# Side-chain changes in a minibinder against a Chitinophaga protein

The target is a carboxypeptidase regulatory-like domain-containing protein from Chitinophaga, possibly just one domain of it.

Target sequence: MIYQLLLTLLLLPAPPGKKVITGNIITDKPQTYSTAALQLLLKDKGKVVGKTVTDNQGNFTYSFPGSTPPQVDVLYSSLGISANAYLKTVDLTAASDTVRITLVLPAPVQQDAAGKTLCPKCNKSDETRVILNSGIAPKVTKIVEKNGKVTFSPIVGNIYYMGSCMGTTMDPGWHCNRDNIFF

Starting binder, 63 residues: NFFDFLQPEKKTEEELQKIIREASRKFAKMKFPDGSPEELEEEAKLLYAFMLAQARHLKKNRQ

Structure prediction before any mutation:
């Protein structure tokens, strides 16, 4: 019974376009960031299509079970907020079966000439916001809809409000409203 | 943040494991309040591994 199931699995054709993403995470801030046992998420167009966990040296591997998207965003999971922090977009269109990458934790944050924060995905500064973890009484933008209904946005000017007060040293500091990523 | 409260440099390995085991279960429930027992257990295991690795890292780098 089990022997026949194992033989059947070995005879199944490999899906076309199978890819492996492998590599490591490094940090330039080792006093604050640890690369061990970090959950990584792979997203295609906002949808989680894969998960993996780094080892004690920050190494990771993920094998797609079927066809691969042309690219994925790689993010890490953080304890203190429900949002995952963006690290890198990975191109999967090359012919090689293995895509080897190095990720930098945290994703480097750059500024334009005016000192505004650039989104690492779109490289623009007009939709980036600093994250404020208030946890007590998050400030929101009041929106009065045409029917008189009041709703609230987490965005007030240059601030993205988060309702969590229990964070880690590794929480993202910025949000890009265009790409809907935390970094 | 949790790790400032924890003060891992002032704890033994046994103390860290005990504290982080309990905290990881609570954080899993906070993150997924409607999660099934299986989903909560899986999340708690991932959080435990991460939090313990972070605590050990901070303990090493603060001594």

The target's site combines strand residues, including A37, L38, Q39 and Y76, with loops at P30–A36, S77–S82 and M166–T169. The binder meets it with its N-terminus and three helices.

All structures and binding outcomes here are calculated, and none has been measured. Each variant is compared with the parent, meaning the best design so far.

## 1. A49M, H57M, N61T

Predicted affinity decreases sharply, and the variant cannot be placed reliably on the target. All three substitutions lie in helix 3. In the parent, H57 hydrogen-bonds to the backbone of target P30 and Y33, and N61 to that of P30. Methionine cannot reproduce histidine's bonds, threonine has less reach than asparagine, and M49 adds bulk beside target A37. Any of these could contribute.

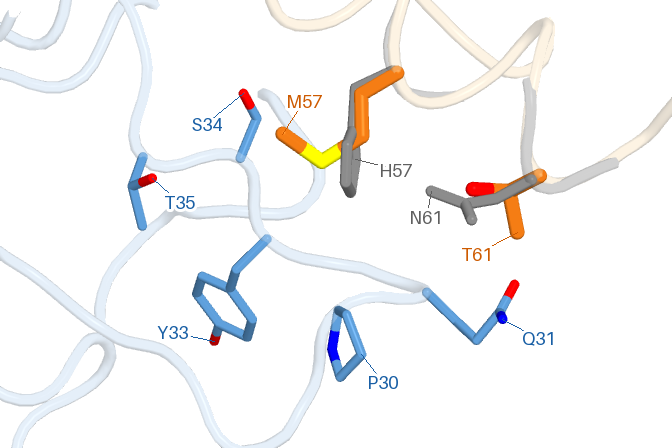
H57M and N61T overlaid on the parent's pose near target P30, Y33 and S34, with old side chains gray, new ones orange and target residues blue. These views use one predicted model apiece and draw its polar contacts as dashes; the description keeps to bonds found in a majority of the models.

## 2. Q7G, M30K, F50E

The modelled interaction gets much stronger, and this variant becomes the parent. Binder positions 7 and 30 make no consistent target contact before or after. In helix 3, F50 lies against target L38 and M170, whereas E50 fits against A37, L38, Y76 and L79 and hydrogen-bonds to Y76.

Elsewhere, binder E43 gains a hydrogen bond to target Q39, F3 reaches L79 and F27 reaches G80, while A53 leaves A36. Glutamate plausibly suits this spot because its methylenes can meet nonpolar neighbours while its carboxylate accepts a bond from tyrosine. The three substitutions arrive together, however, so they share the credit.

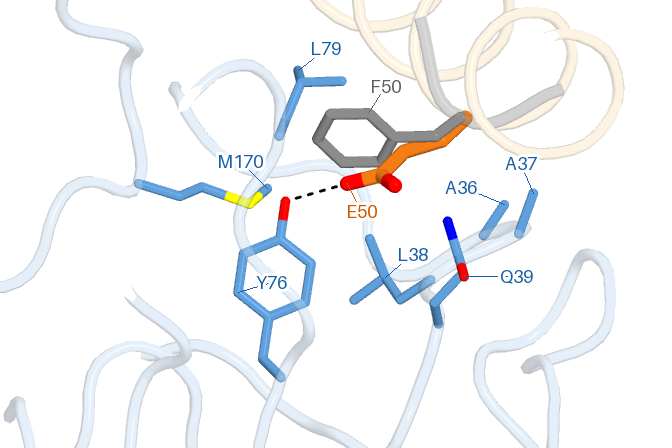
F50E among target A37, L38, Y76, L79 and M170.

## 3. N1D, F2Y, A49P

The modelled interface deteriorates badly, leaving no trustworthy pose. The parent's N1 touches target T168, and its F2 lies against M166 and pairs backbone to backbone with G167. Both replacements roughly preserve shape. Proline at 49 is the likelier problem, since it removes a backbone hydrogen-bond donor within helix 3 and could distort the binding face.

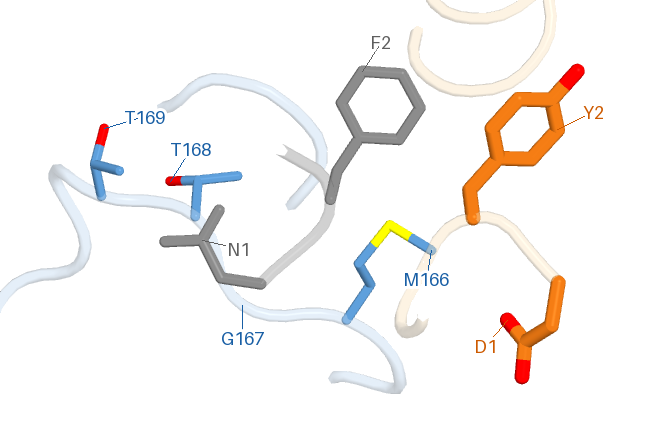
N1D and F2Y superimposed on the parent's pose beside target M166–T169.

## 4. F27V, L46R, H57V

Predicted affinity drops steeply, and no dependable complex emerges. Valine in helix 2 is much smaller than the F27 ring that covers target L79 and G80. In helix 3, V57 cannot make histidine's bonds to the target backbone, and R46 puts a long, charged side chain where leucine rests against target Q39. Their separate effects are unknown.

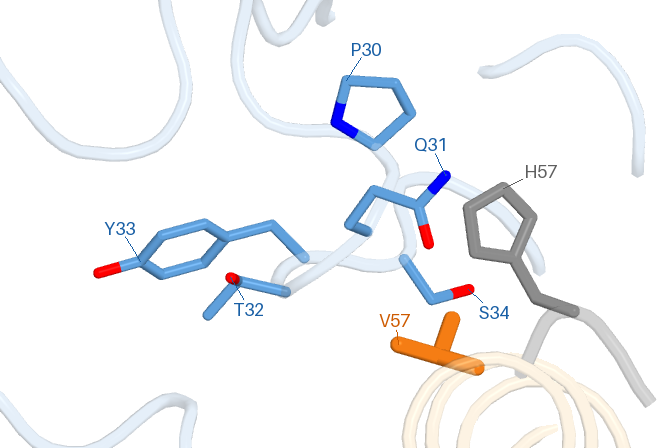
H57V beside the target's P30–S34 loop.

## 5. F27Y, A49K, N61Q

Here the modelled interaction gets far weaker, with the binder's placement uncertain. Tyrosine adds a hydroxyl to the ring beside target L79 and G80, and lysine adds length and charge near A37. The parent's N61 bonds to the backbone of target P30 and Q31, so glutamine's extra methylene could misplace the amide. Similar chemistry does not guarantee similar geometry.

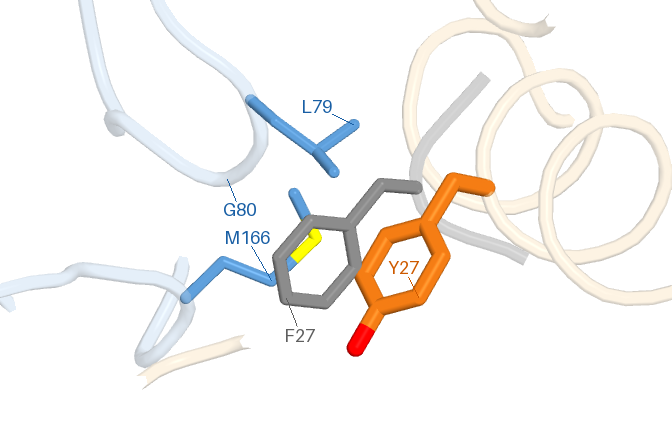
F27Y near target L79, G80 and M166.

## 6. K30T, K31Q, N61V

The modelled interface deteriorates severely, and no convincing pose remains. Binder K30 has no regular target contact to lose, but its helix 2 neighbour K31 hydrogen-bonds to target S77 and the S78 backbone. Glutamine is shorter and uncharged, while valine at 61 has no side-chain hydrogen-bonding group. Weakened polar contacts on separate loops are a reasonable explanation.

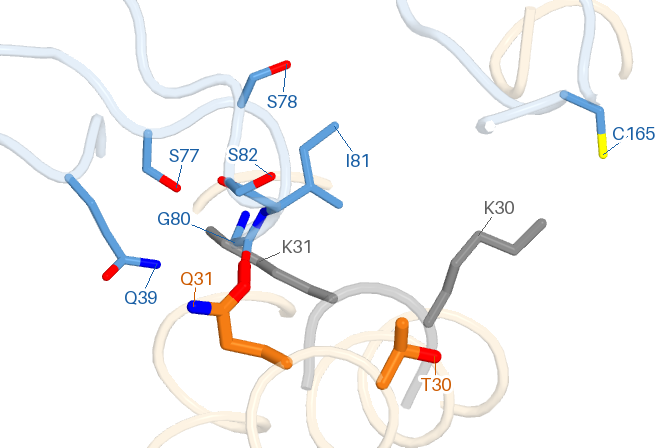
K31Q and K30T near target S77, S78 and G80.

## 7. F27L, E50Q, L58K

Predicted affinity decreases greatly. Binder L27 keeps target L79 but loses G80. Q50 still touches L38 and L79, but gives up A37 and Y76 and bonds to the S77 backbone instead. K58 loses leucine's contact with target T32.

Binder N1 also leaves T168, L47 leaves L79, and Q54 loses its bond to the T32 backbone. An amide can donate hydrogen bonds as well as accept them, which may explain Q50's change of partner, but the losses extend well beyond that position.

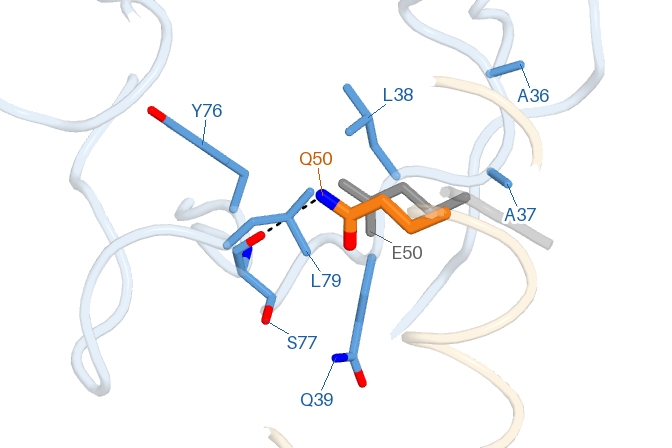
E50Q near target L38, Y76, S77 and L79.

## 8. F27L, K31R, N61H

A large decrease in predicted affinity follows, with no well-defined binding pose. Leucine again reduces the surface at binder position 27. Arginine keeps K31's charge but presents a broad, flat group to target S77 and S78, and histidine replaces N61's small amide with a ring beside target Q31. The parent's bonds may depend on shape as much as polarity.

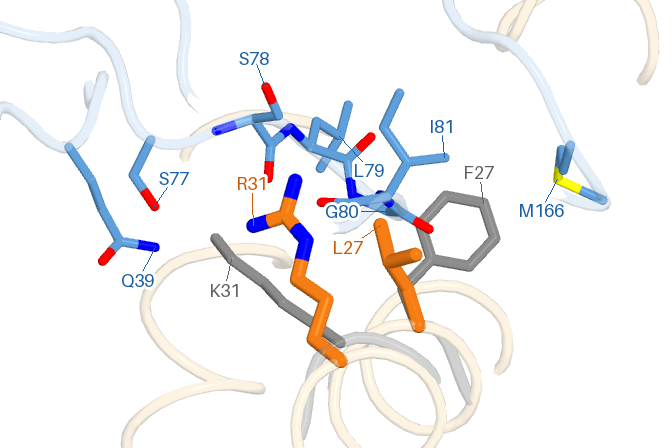
K31R and F27L overlaid on the parent's pose near target S77–G80.

## 9. N1D, K30E, E50F

The modelled interaction gets weaker. Binder D1 keeps target T168 and adds a hydrogen bond to the T169 backbone, while E30 only grazes S164. Restoring F50 gives contacts with target L38, L79 and M170 but removes the Y76 bond.

Binder A53 regains A36, but E43 and L46 lose Q39, and L47 loses L79. This partly reverses the contact changes of variant 2 and supports a role for E50, although the other substitutions prevent a clean test.

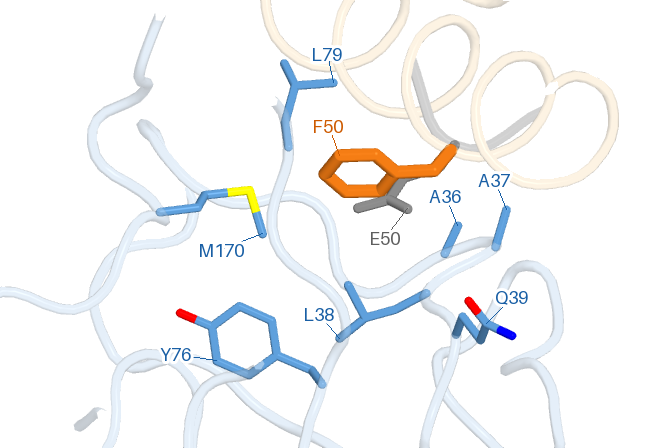
E50F among target L38, Y76, L79 and M170.

## 10. K31Q, L46W, L58F

Predicted affinity falls a long way, and the complex cannot be modelled reliably. Q31 again removes the lysine that bonds to target S77 and S78. The other substitutions put large aromatic rings where helix 3 leucines meet target Q39 and T32. Crowding is possible, though there is no dependable structure in which to check it.

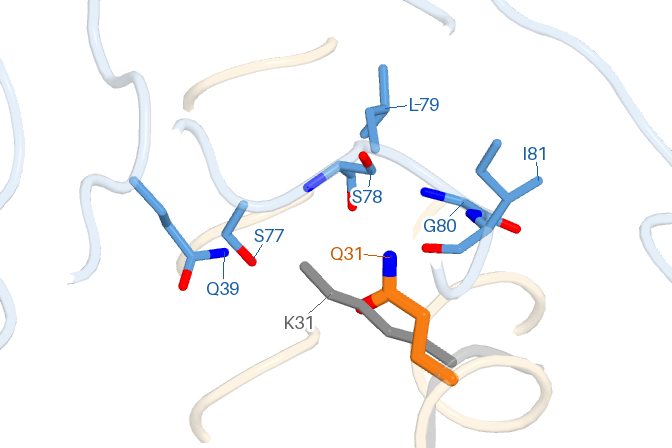
K31Q superimposed on the parent's pose near target S77 and S78.

## 11. K30E, L47V, L58K

The modelled interface deteriorates substantially. Binder E30 now touches target G80, V47 retains L79, and K58 only brushes T32. Binder Q54 gains contact with S34 but loses its bond to the T32 backbone, while F2 leaves M166 and N61 no longer rests against Q31.

Both variants with L58K lose that Q54 bond, suggesting that leucine helps seat helix 3 against the loop. These modest contact changes do not fully explain so large a decline.

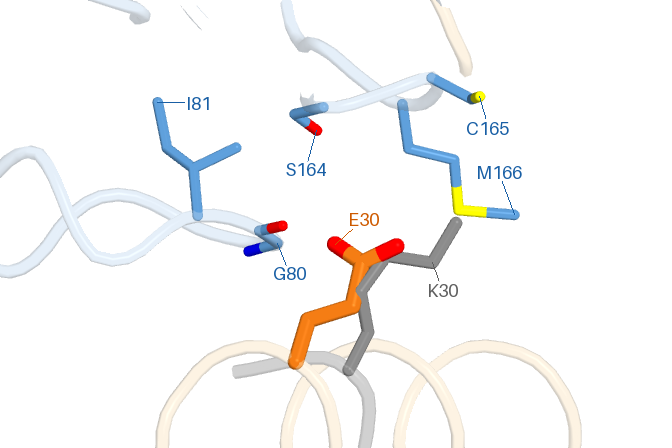
K30E near target G80, I81 and S164.

## 12. F3E, E50V, N61H

Predicted affinity is much lower, and the binder finds no credible pose. E3 puts a charge where a helix 1 phenylalanine meets the target's nonpolar L79. V50 cannot hydrogen-bond to Y76, and H61 again changes the group facing the target's P30–Q31 backbone. With all these regions disturbed, no single cause stands out.

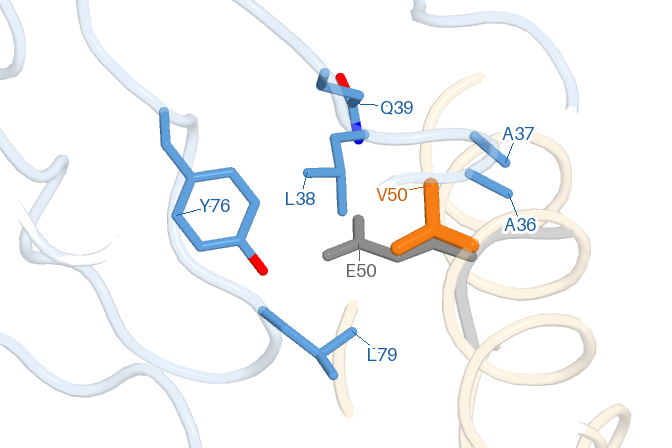
E50V overlaid on the parent's pose near target L38, Y76 and L79.

## 13. N1D, F2Y, F5E

Predicted affinity increases, making this the new parent. Where binder N1 only touches target T168, D1 contacts T168 and T169 and hydrogen-bonds to both the side chain and backbone of T169. A carboxylate suits the hydroxyl and backbone NH that threonine offers. Y2 keeps the backbone pairing with G167 but loses M166. Position 5 makes no consistent contact as either residue.

The D1 bonds are an appealing explanation, but their contribution is not isolated. Variant 3 also carries N1D and F2Y, which strengthens the suspicion that A49P causes its decline.

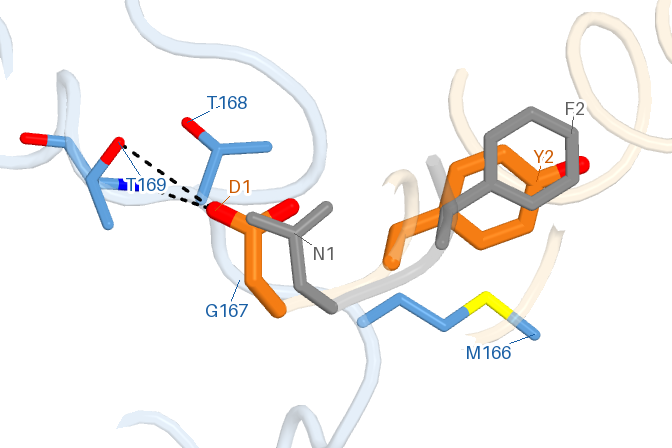
N1D and F2Y beside target M166–T169.

## 14. K31R, E43V, A53L

The modelled interaction weakens dramatically, with no reliable placement. In the new parent, K31 bonds to target S77 and S78, touches I81, and uses its own backbone to bond to S82. Arginine may fit this arrangement poorly. In helix 3, V43 cannot keep the hydrogen bond to target Q39, and L53 may crowd A36 where alanine fits.

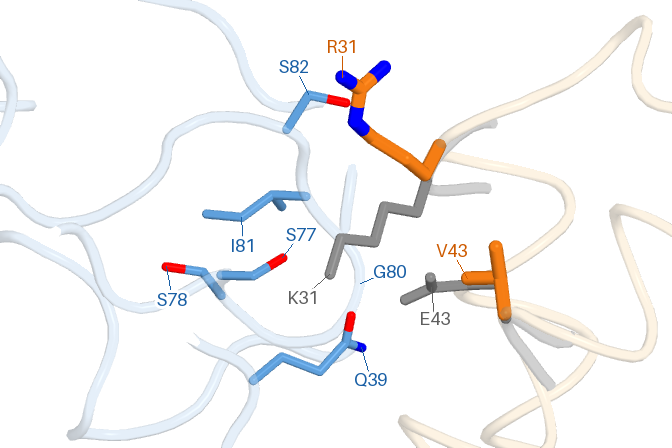
K31R and E43V superimposed on the parent's pose near target Q39, S77 and S78.

## 15. F27Y, A49K, E50Q

Predicted affinity decreases markedly. The ring at binder position 27 shifts from target G80 and M166 to C165 and M166. K49, like alanine, only skims A37. Q50 again trades Y76 for the S77 backbone, keeping L79 but losing A37 and L38.

Binder Y2 and M51 gain M166 and Q54 gains M170, but K31 loses its S78 bond, and E43 and L46 leave Q39. Contacts with the target's methionines apparently do not compensate for losses along the strands.

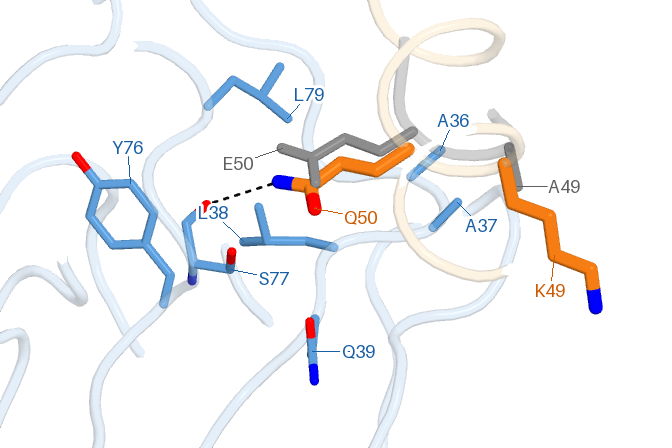
E50Q and A49K near target A37, Y76, S77 and L79.

## 16. D1Y, F3L, E43R

The modelled interface deteriorates heavily, and the pose is unresolved. Y1 replaces the compact carboxylate bonded to target T169 with a bulky ring. L3 offers less surface to L79 and T168, and R43 reverses the charge and lengthens the side chain facing Q39. Each could disrupt a parent contact.

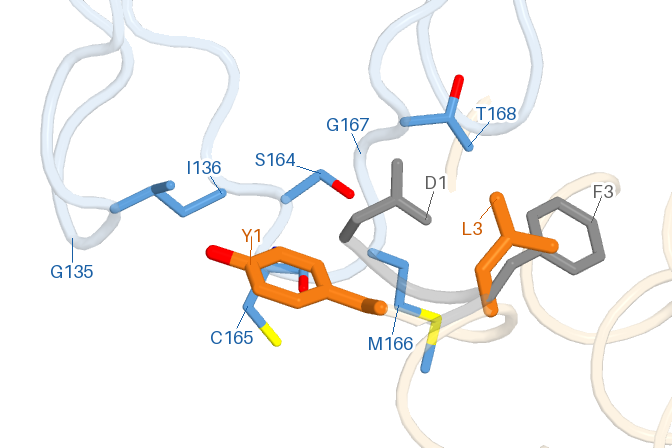
D1Y and F3L overlaid on the parent's pose near target M166, G167 and T168.

## 17. E43R, E50R, L58Q

The modelled interaction becomes far weaker. Binder R43 loses target Q39, and Q58 makes only marginal contact with T32. R50 retains A37 and L38 but leaves Y76 and L79, bonding instead to the backbone of S34 and A36, as suits a long hydrogen-bond donor.

Binder D1 also loses its bonds to T169, and Y2 its pairing with G167. Changes in helix 3 thus seem able to unseat the distant N-terminus.

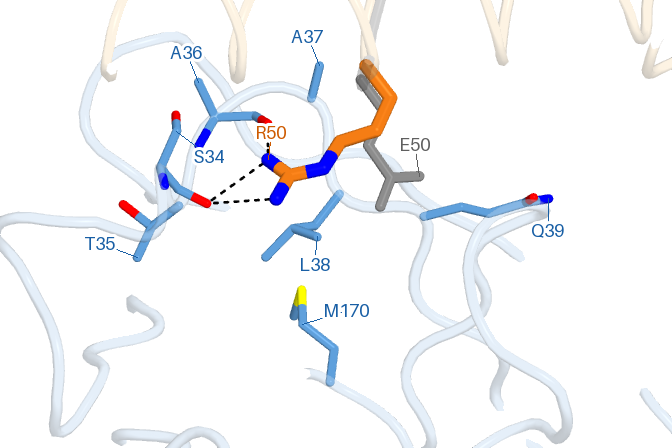
E50R near target S34, A36, A37 and L38.

## What the target wants from a binder

The best design is variant 13, which carries N1D, F2Y, F5E, Q7G, M30K and F50E. Its predicted affinity is much higher than the starting binder's, and its interface is modelled with confidence.

Final sequence: DYFDELGPEKKTEEELQKIIREASRKFAKKKFPDGSPEELEEEAKLLYAEMLAQARHLKKNRQ

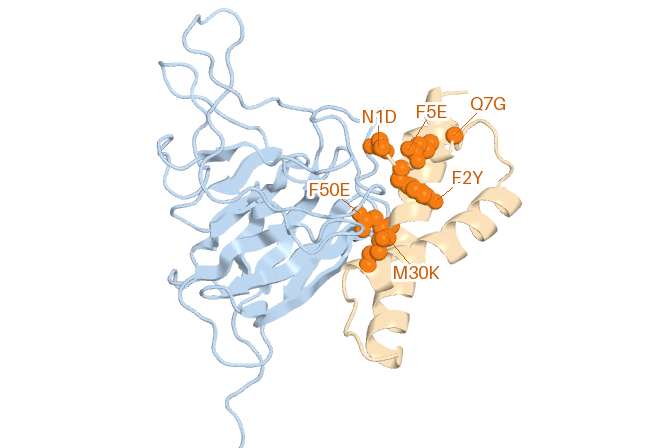
The final complex, with the target pale blue, the binder pale orange and side chains that differ from the start shown as orange spheres.

Every variant changes several residues, so individual preferences remain inferences. Along helix 3, the predictions favor glutamate at 50, bonded to target Y76 among A37, L38 and L79, and glutamate at 43 facing Q39. Binder Q54, H57 and N61 supply polar groups to the backbone of the target's Q31–S34 stretch. Leucines at 46, 47 and 58, together with M51, provide nonpolar contact, while 49 and 53 are best left as alanine.

Elsewhere, the predictions favor lysine at 31 for target S77 and S78, phenylalanine at 27 beside G80 and M166, and phenylalanine at 3 against L79 and T168. Aspartate at 1 suits target T169, and position 2 pairs with G167 through its backbone as either phenylalanine or tyrosine.

The modelled results argue against proline or added bulk within helix 3, reversed charges at 43 and 50, and polar replacements for L58. Even conservative substitutions such as E50Q, K31R, F27Y and N61Q appear only in variants with much lower predicted affinity, so preserve the reach and shape of these side chains as well as their chemistry.